# Substitutions in an antibody Fv against ribosomal protein bS16

The target is bacterial small ribosomal subunit protein bS16.

Target sequence: MVKIRLRRVGARNKPMYRVVVADARSPRDGAFIEVIGHYNPLTEPATFAIDEEKALKWLSRGAKPTNTALSLLTKAGIMEKLESVSAGKVRAAKSEKVTTTTESKSTTEESSQ

Starting Fv, numbered sequentially along each chain: VH: QVQLQESGPGLVKPSETLSLTCTVSGFSIRRKLLHWVRQAPGKGLEWLGVIIDRIYENYNTPFTSRLTISVDTSKNQFSLKLSSVTAADTAVYYCARIDPEEEEHWGQGTLVTVSS VL: EIVLTQSPDFQSVTPKEKVTITCRASQSVGGLLHWYQQKPDQSPKLLIKHASQLVSGIPSRFSGSGSGTDFTLTINSLEAEDAATYYCQQDIGEEITFGQGTKLEIK

Backbone model:
């Protein structure tokens, strides 16, 4: 499973984050696949930017954002654009992947002639 | 005059499905980060999951097989279903809008007891 | 998963005194740590966001500090109405987690 999460890059008293795509099994500060944005929570208001094309690519492939990453994606209007382009994929991760796998195996019943 | 209000049965039998609805007034639930959090009696807060309309959902890992969150935008409501409950699922259940960069609002909570 | 450990679990305090509650994260959360107050039979209420930013409408006697793994909530002159359970919360990790809580009672 692939996640969209934050990776710290700033100084100790000036935490800044990259928004990255990473394998869910990688340590949070470990290897990542791609940088898609940045975030500074300490400015008022918080400053951030996300590469929309990269974000939509990974979200359409089923990447799961952490809560802070989700907030940023939503504020950037990216989740809205995802709705218009690929409404089923992110929503269906829990039920349709599991159900489809189970129901594909039940088609073995159809081959019993 | 934002209000989130949980509703549903206060008593659920073991092995059955716990079902709750959050009714929202004062803002549209469309494109908002909507959460369920619970608190067992005398215990701390436990995050259950988040949904954005019909686009995105994510669940706390222990609950991924039993928990479904859904949205009905026409009624401005979102719902929780937790299957195969046991006494360990007895808790006060809260619906909330939790967003680190936006306003935060919580319902008043509703106690659900799982008992024979 | 990021575990938040608060200290102390419980404290009985005298009004007007300074109270300090700590939260230690099992791995760095940067500045993405938040503090909640929960009074008996009430829902949680956000006090401090991003470690140190006081939420609008919260009394100035509340303050927060820290970065990385070690965070502190301070109540500079305790009022009777501050008797509650306090939670830290992080949302930089894959899932939202809360500390176990710190209960304050007034003598």

All structures and binding effects described here are computed predictions, not measurements.

## Heavy I52L

Consider heavy I52L, in CDR-H2. It is predicted to help binding. Isoleucine rests against target L70, whereas leucine meets target T74 and M79 on the same helical surface. Heavy N58 also gains contact with target K64. Because isoleucine and leucine are equal in size and both nonpolar, the benefit probably comes from shape. This candidate becomes the reference, the design on which further substitutions are made and judged.

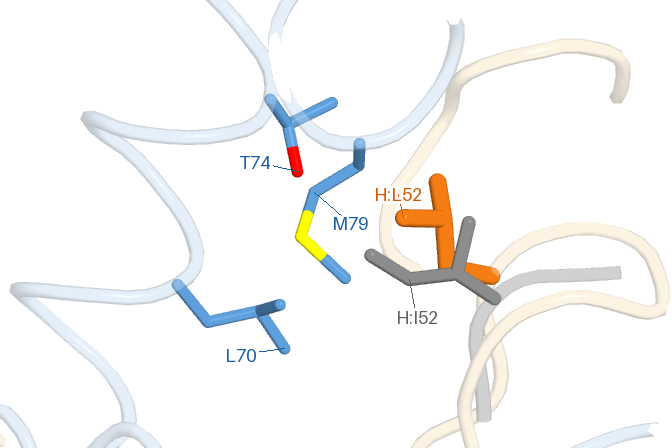
Heavy I52L, with the old side chain in gray, the new one in orange, and target L70, T74 and M79 in blue. Only one of the repeated predictions is pictured each time, with dashes for its possible hydrogen bonds; only those that persist from model to model count as bonds in the text.

## Heavy N58R

After heavy N58R, the binder is expected to match the reference in affinity. This CDR-H2 asparagine lies against target K64 and hydrogen-bonds to it, while arginine only grazes target P65. Heavy Y56 loses its hydrogen bond to the target P65 backbone, but heavy E102 gains packing with target K75, which may compensate. The reference keeps asparagine.

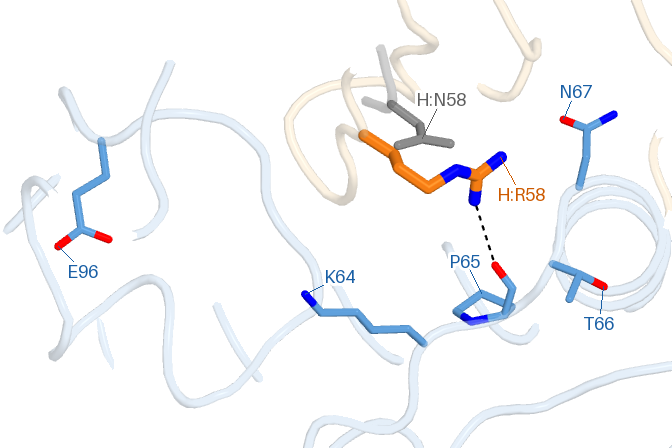
Heavy N58R with target K64, P65 and N67.

## Heavy V50Y + light I92R

Against the reference, heavy V50Y + light I92R is predicted to make a far poorer binder. In the reference, heavy V50 of CDR-H2 brushes target N67, and light I92 of CDR-L3 sits against target L6 and R28. The candidate cannot be placed reliably on the target, so its contacts are unknown. Tyrosine may crowd the interface, and arginine may repel target R28, but neither substitution is tested alone. Both are discarded.

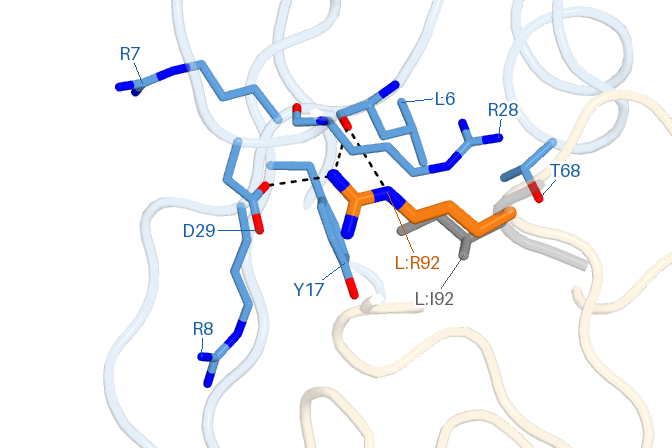
Light I92R with target L6, R8, Y17 and R28.

## Heavy R54K

The model says heavy R54K leaves the interface intact. This CDR-H2 arginine makes only marginal contact with target K94, and lysine finds no lasting partner. Exchanging positive side chains at so peripheral a site seems to matter little, and the reference stands.

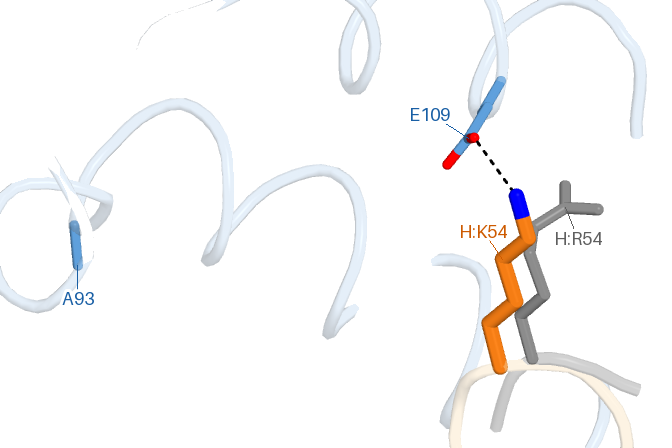
Heavy R54K with target A93 and E109.

## Heavy Y59N

What heavy Y59N does to predicted binding is essentially nothing. Neither side chain engages the target consistently from this CDR-H2 position, which probably explains why the aromatic ring is dispensable. The substitution is not carried forward.

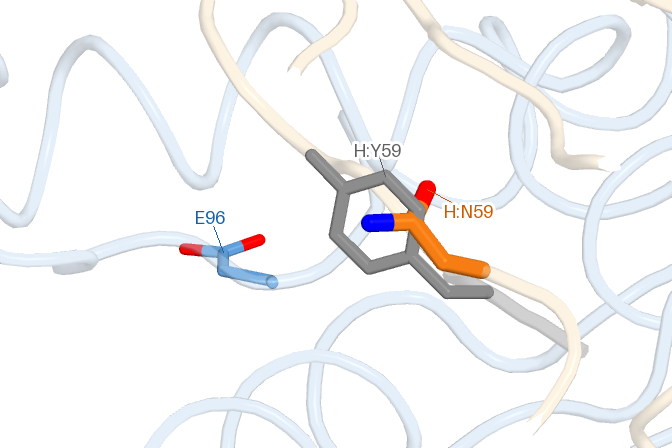
Heavy Y59N with target E96.

## Light H50E

Light H50E, in CDR-L2, yields a binder computed to be equivalent to the reference. Glutamate preserves histidine's contact with target P41 and adds a hydrogen bond to target Y39. Light D91 gains packing with target N67 but loses its backbone pairing with target T68, and light Q53 loses its hydrogen bond to the target P41 backbone. These changes appear to cancel, and histidine stays.

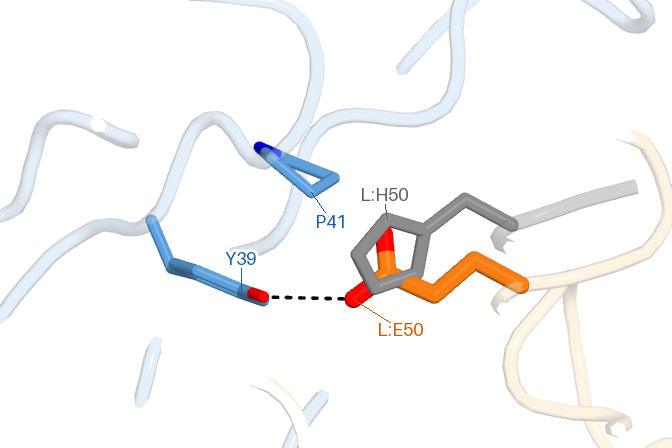
Light H50E with target Y39 and P41.

## Heavy V50A + heavy Y56D

Now take heavy V50A + heavy Y56D, both in CDR-H2. The pair is predicted to hurt binding severely. In the reference, heavy V50 skims target N67, while heavy Y56 covers target P65 and L70 and hydrogen-bonds to the proline's backbone. No dependable bound arrangement emerges for the candidate. A short, charged aspartate plausibly suits that nonpolar patch poorly, although shrinking the valine could also remove support for the loop. Neither is kept.

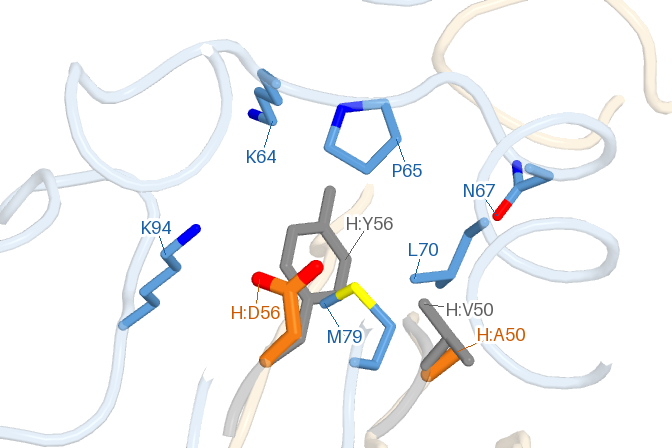
Heavy V50A + heavy Y56D, laid onto the reference pose, with target P65, N67 and L70.

## Heavy Y56M

After heavy Y56M, modelled affinity is on a par with the reference. Methionine gives up tyrosine's hydrogen bond but still covers target P65 and L70. Heavy N58 trades packing on target K64 for hydrogen bonds to target N67 and the P65 backbone, and heavy W47 also reaches target N67. Heavy P100 and E101 lose packing with target S71 and Y39, respectively. Nonpolar bulk may therefore matter more here than the ring itself. The reference retains tyrosine.

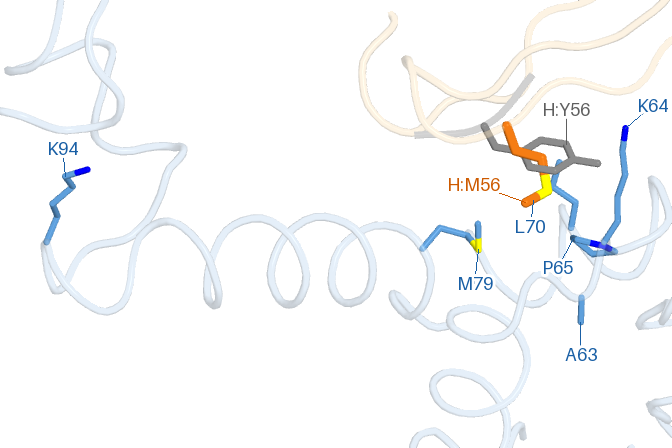
Heavy Y56M with target P65, L70 and M79.

## Heavy I55V

Heavy I55V is predicted to leave binding unchanged against the reference. Isoleucine in CDR-H2 touches target M79 and E83, and the smaller valine touches target L82 and E83. Heavy E101 and E102 add contacts with target K75. Valine apparently offers a comparable nonpolar surface, but the reference stays as it is.

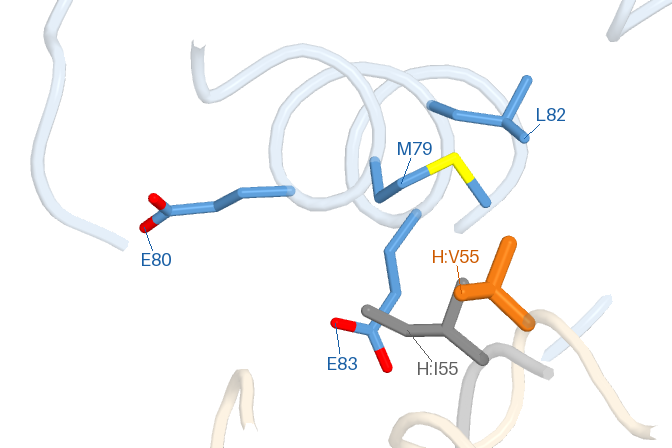
Heavy I55V with target M79, L82 and E83.

## Light G30D + light I92D

According to the model, light G30D + light I92D greatly strengthens the interface. In CDR-L1, glycine scarcely reaches target R8 and Y17. Light D30 lies against target R8 and R28, hydrogen-bonds to the R8 backbone, makes a backbone hydrogen bond to target Y17 and forms a salt bridge with target R28. In CDR-L3, light D92 replaces isoleucine's packing on target L6 and R28, and its backbone hydrogen bond, with a salt bridge to the same arginine.

The binder shifts, losing some contacts made by heavy Y56, heavy N58 and light G31, while light D91 meets target N67. Matching negative charge to this arginine-rich surface is the likely benefit, though the share due to each aspartate is unknown. Both enter the reference.

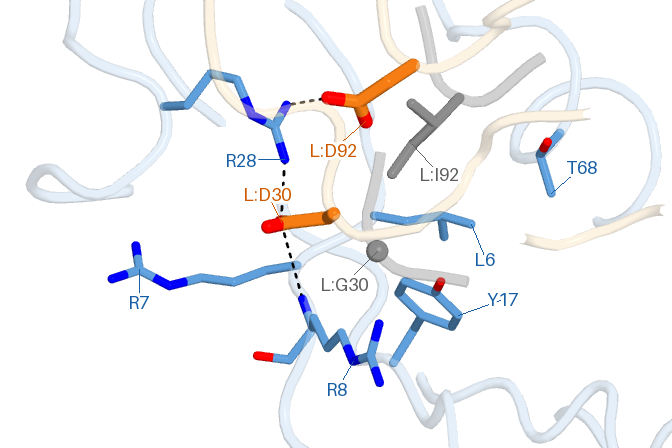
Light G30D + light I92D with target L6, R8, Y17 and R28.

## Heavy I55Q

The predicted effect of heavy I55Q is to reduce binding. Glutamine keeps isoleucine's contacts with target M79 and E83 and even adds a hydrogen bond to the latter, so the contacts do not explain the loss. Since valine is tolerated, one possibility is that shielding a polar amide from water costs more than the bond repays. Isoleucine remains.

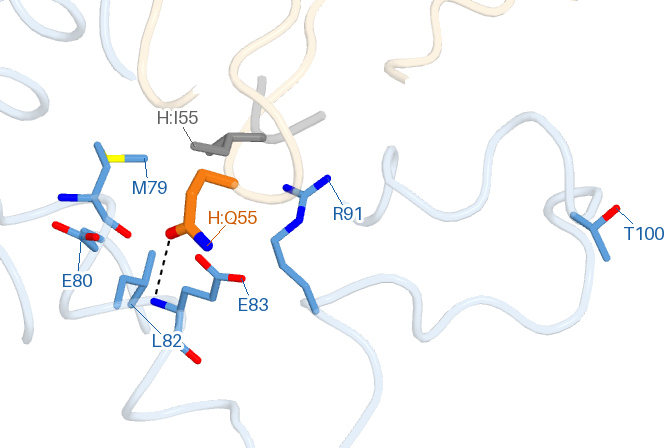
Heavy I55Q with target M79, E80, L82 and E83.

## Heavy R54K + light E94D

Applied together, heavy R54K + light E94D yield a binder expected to equal the reference. Heavy position 54 has no stable target contact with either residue. In CDR-L3, light E94 only brushes target M1 and K3, whereas aspartate forms a salt bridge with that lysine. The binder also shifts, and heavy L52 loses its packing with target T74, perhaps offsetting the bridge. The pair is set aside.

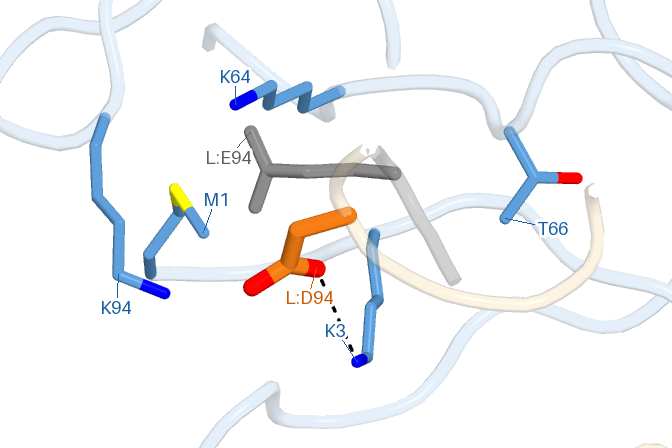
Light E94D with target M1, K3 and K64.

## Light D91S

Turn to light D91S, in CDR-L3. It is predicted to help binding. Like aspartate, serine touches target N67 and hydrogen-bonds to target T68, but it also restores backbone hydrogen bonds to T68 that the starting design has and the reference lacks. As the binder shifts, heavy L33, heavy E101 and light L32 gain packing with target T74, A46 and T68, respectively, while heavy P100 and E101 lose it with target T68 and K75. A small, neutral side chain may settle more easily beside the now acidic light D92. This candidate becomes the reference.

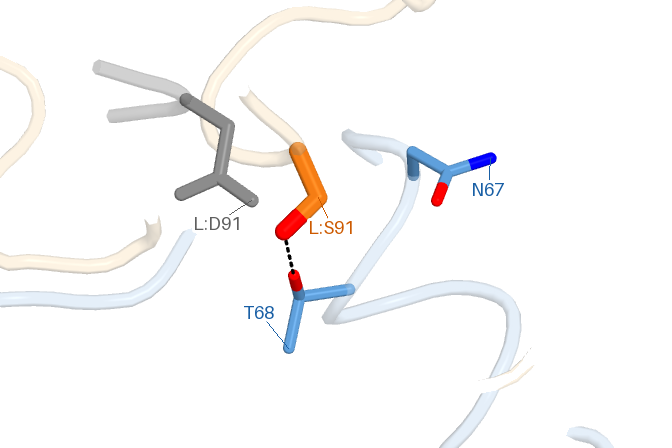
Light D91S with target N67 and T68.

## Heavy R31K

After heavy R31K, the binder shows predicted parity with the reference. Despite a shift in pose, lysine reproduces the packing and salt bridge that this CDR-H1 arginine makes with target E80. Either positive side chain seems adequate, and arginine is retained.

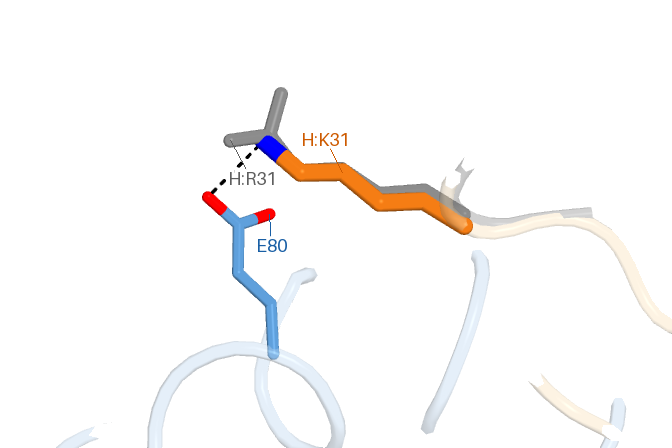
Heavy R31K with target E80.

## Heavy N58Y

Compared with the reference, heavy N58Y is predicted to leave affinity about the same. Asparagine's hydrogen bond to target K64 gives way to a glancing contact, and in the shifted pose light E94 no longer rests on that lysine. These contacts apparently contribute little. The reference is unchanged.

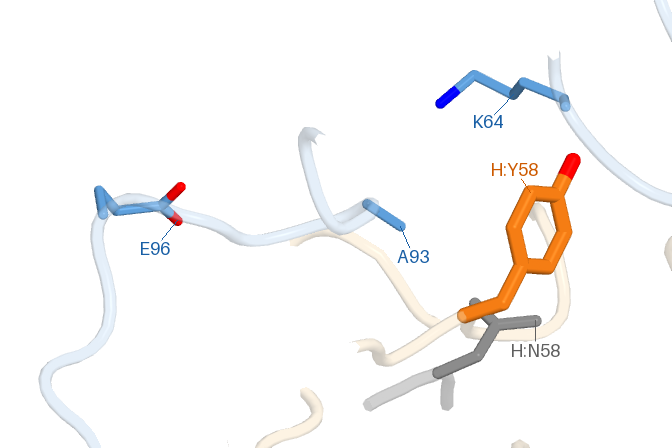
Heavy N58Y with target K64, A93 and E96.

## Heavy E57S

The model says heavy E57S leaves the interface about as strong. This CDR-H2 glutamate hardly reaches target K94, and serine has no persistent contact. The binder shifts, bringing heavy E101 against target K75 but breaking the light S28 backbone hydrogen bond to target R28 and the light D92 salt bridge to target R5. The contacts alone do not show why this balances out. Glutamate stays.

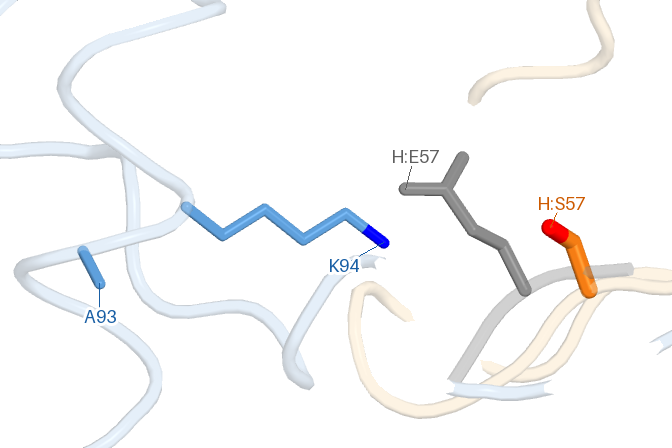
Heavy E57S with target A93 and K94.

## Heavy N58K

What heavy N58K does to computed binding is negligible. The pose shifts, and lysine loses the hydrogen bond to target K64 without finding another partner. Together with the arginine and tyrosine candidates, this suggests that the bond is optional. The substitution is not adopted.

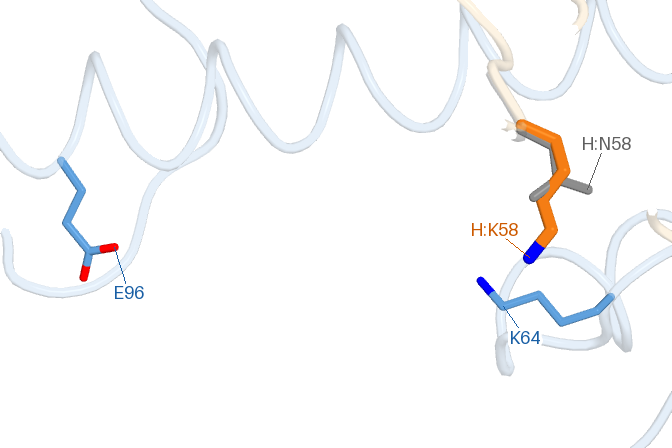
Heavy N58K with target K64 and E96.

## The final design and what bS16 wants from a binder

The best design carries heavy I52L + light G30D + light D91S + light I92D. It is predicted to bind far better than the starting Fv, and its interface is modelled with confidence.

Final sequence: VH: QVQLQESGPGLVKPSETLSLTCTVSGFSIRRKLLHWVRQAPGKGLEWLGVILDRIYENYNTPFTSRLTISVDTSKNQFSLKLSSVTAADTAVYYCARIDPEEEEHWGQGTLVTVSS VL: EIVLTQSPDFQSVTPKEKVTITCRASQSVDGLLHWYQQKPDQSPKLLIKHASQLVSGIPSRFSGSGSGTDFTLTINSLEAEDAATYYCQQSDGEEITFGQGTKLEIK

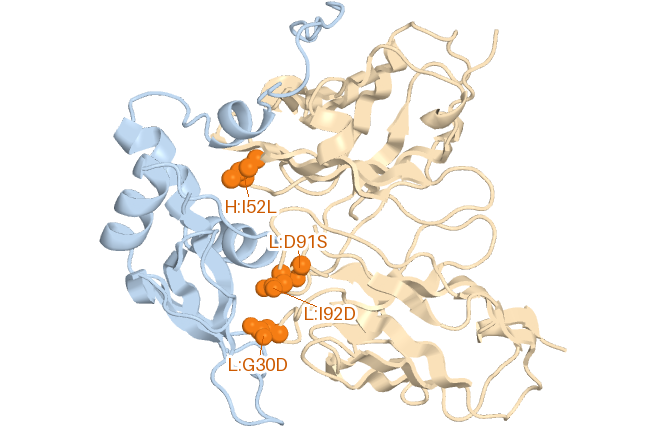
The whole final complex, with the target in pale blue, the binder in pale orange and the side chains that differ from the start as orange spheres.

The predictions favor acidic side chains opposite the target's basic surfaces. Light D30 and D92 together engage target R5, R8 and R28, light E94 pairs with target K3, and heavy D99 and E102 pair with target K75. The charges are reversed at target E80, which accepts arginine or lysine at heavy 31. With the two light-chain aspartates in place, serine is preferred at light 91, where it hydrogen-bonds to target T68.

The patch formed by target P65, L70, T74 and M79 favors well-fitted nonpolar side chains. Alongside heavy L33, these are leucine at heavy 52, isoleucine or valine at heavy 55, and tyrosine or methionine at heavy 56. Heavy 54, 57, 58 and 59 and light 50 tolerate the substitutions tried, with no predicted gain.

The predictions argue against glutamine at heavy 55, and strongly against the pairs heavy V50Y + light I92R and heavy V50A + heavy Y56D. Although their separate effects are unresolved, those pairs suggest caution in resizing heavy 50, placing positive charge near target R28, or putting a charged group on the nonpolar patch.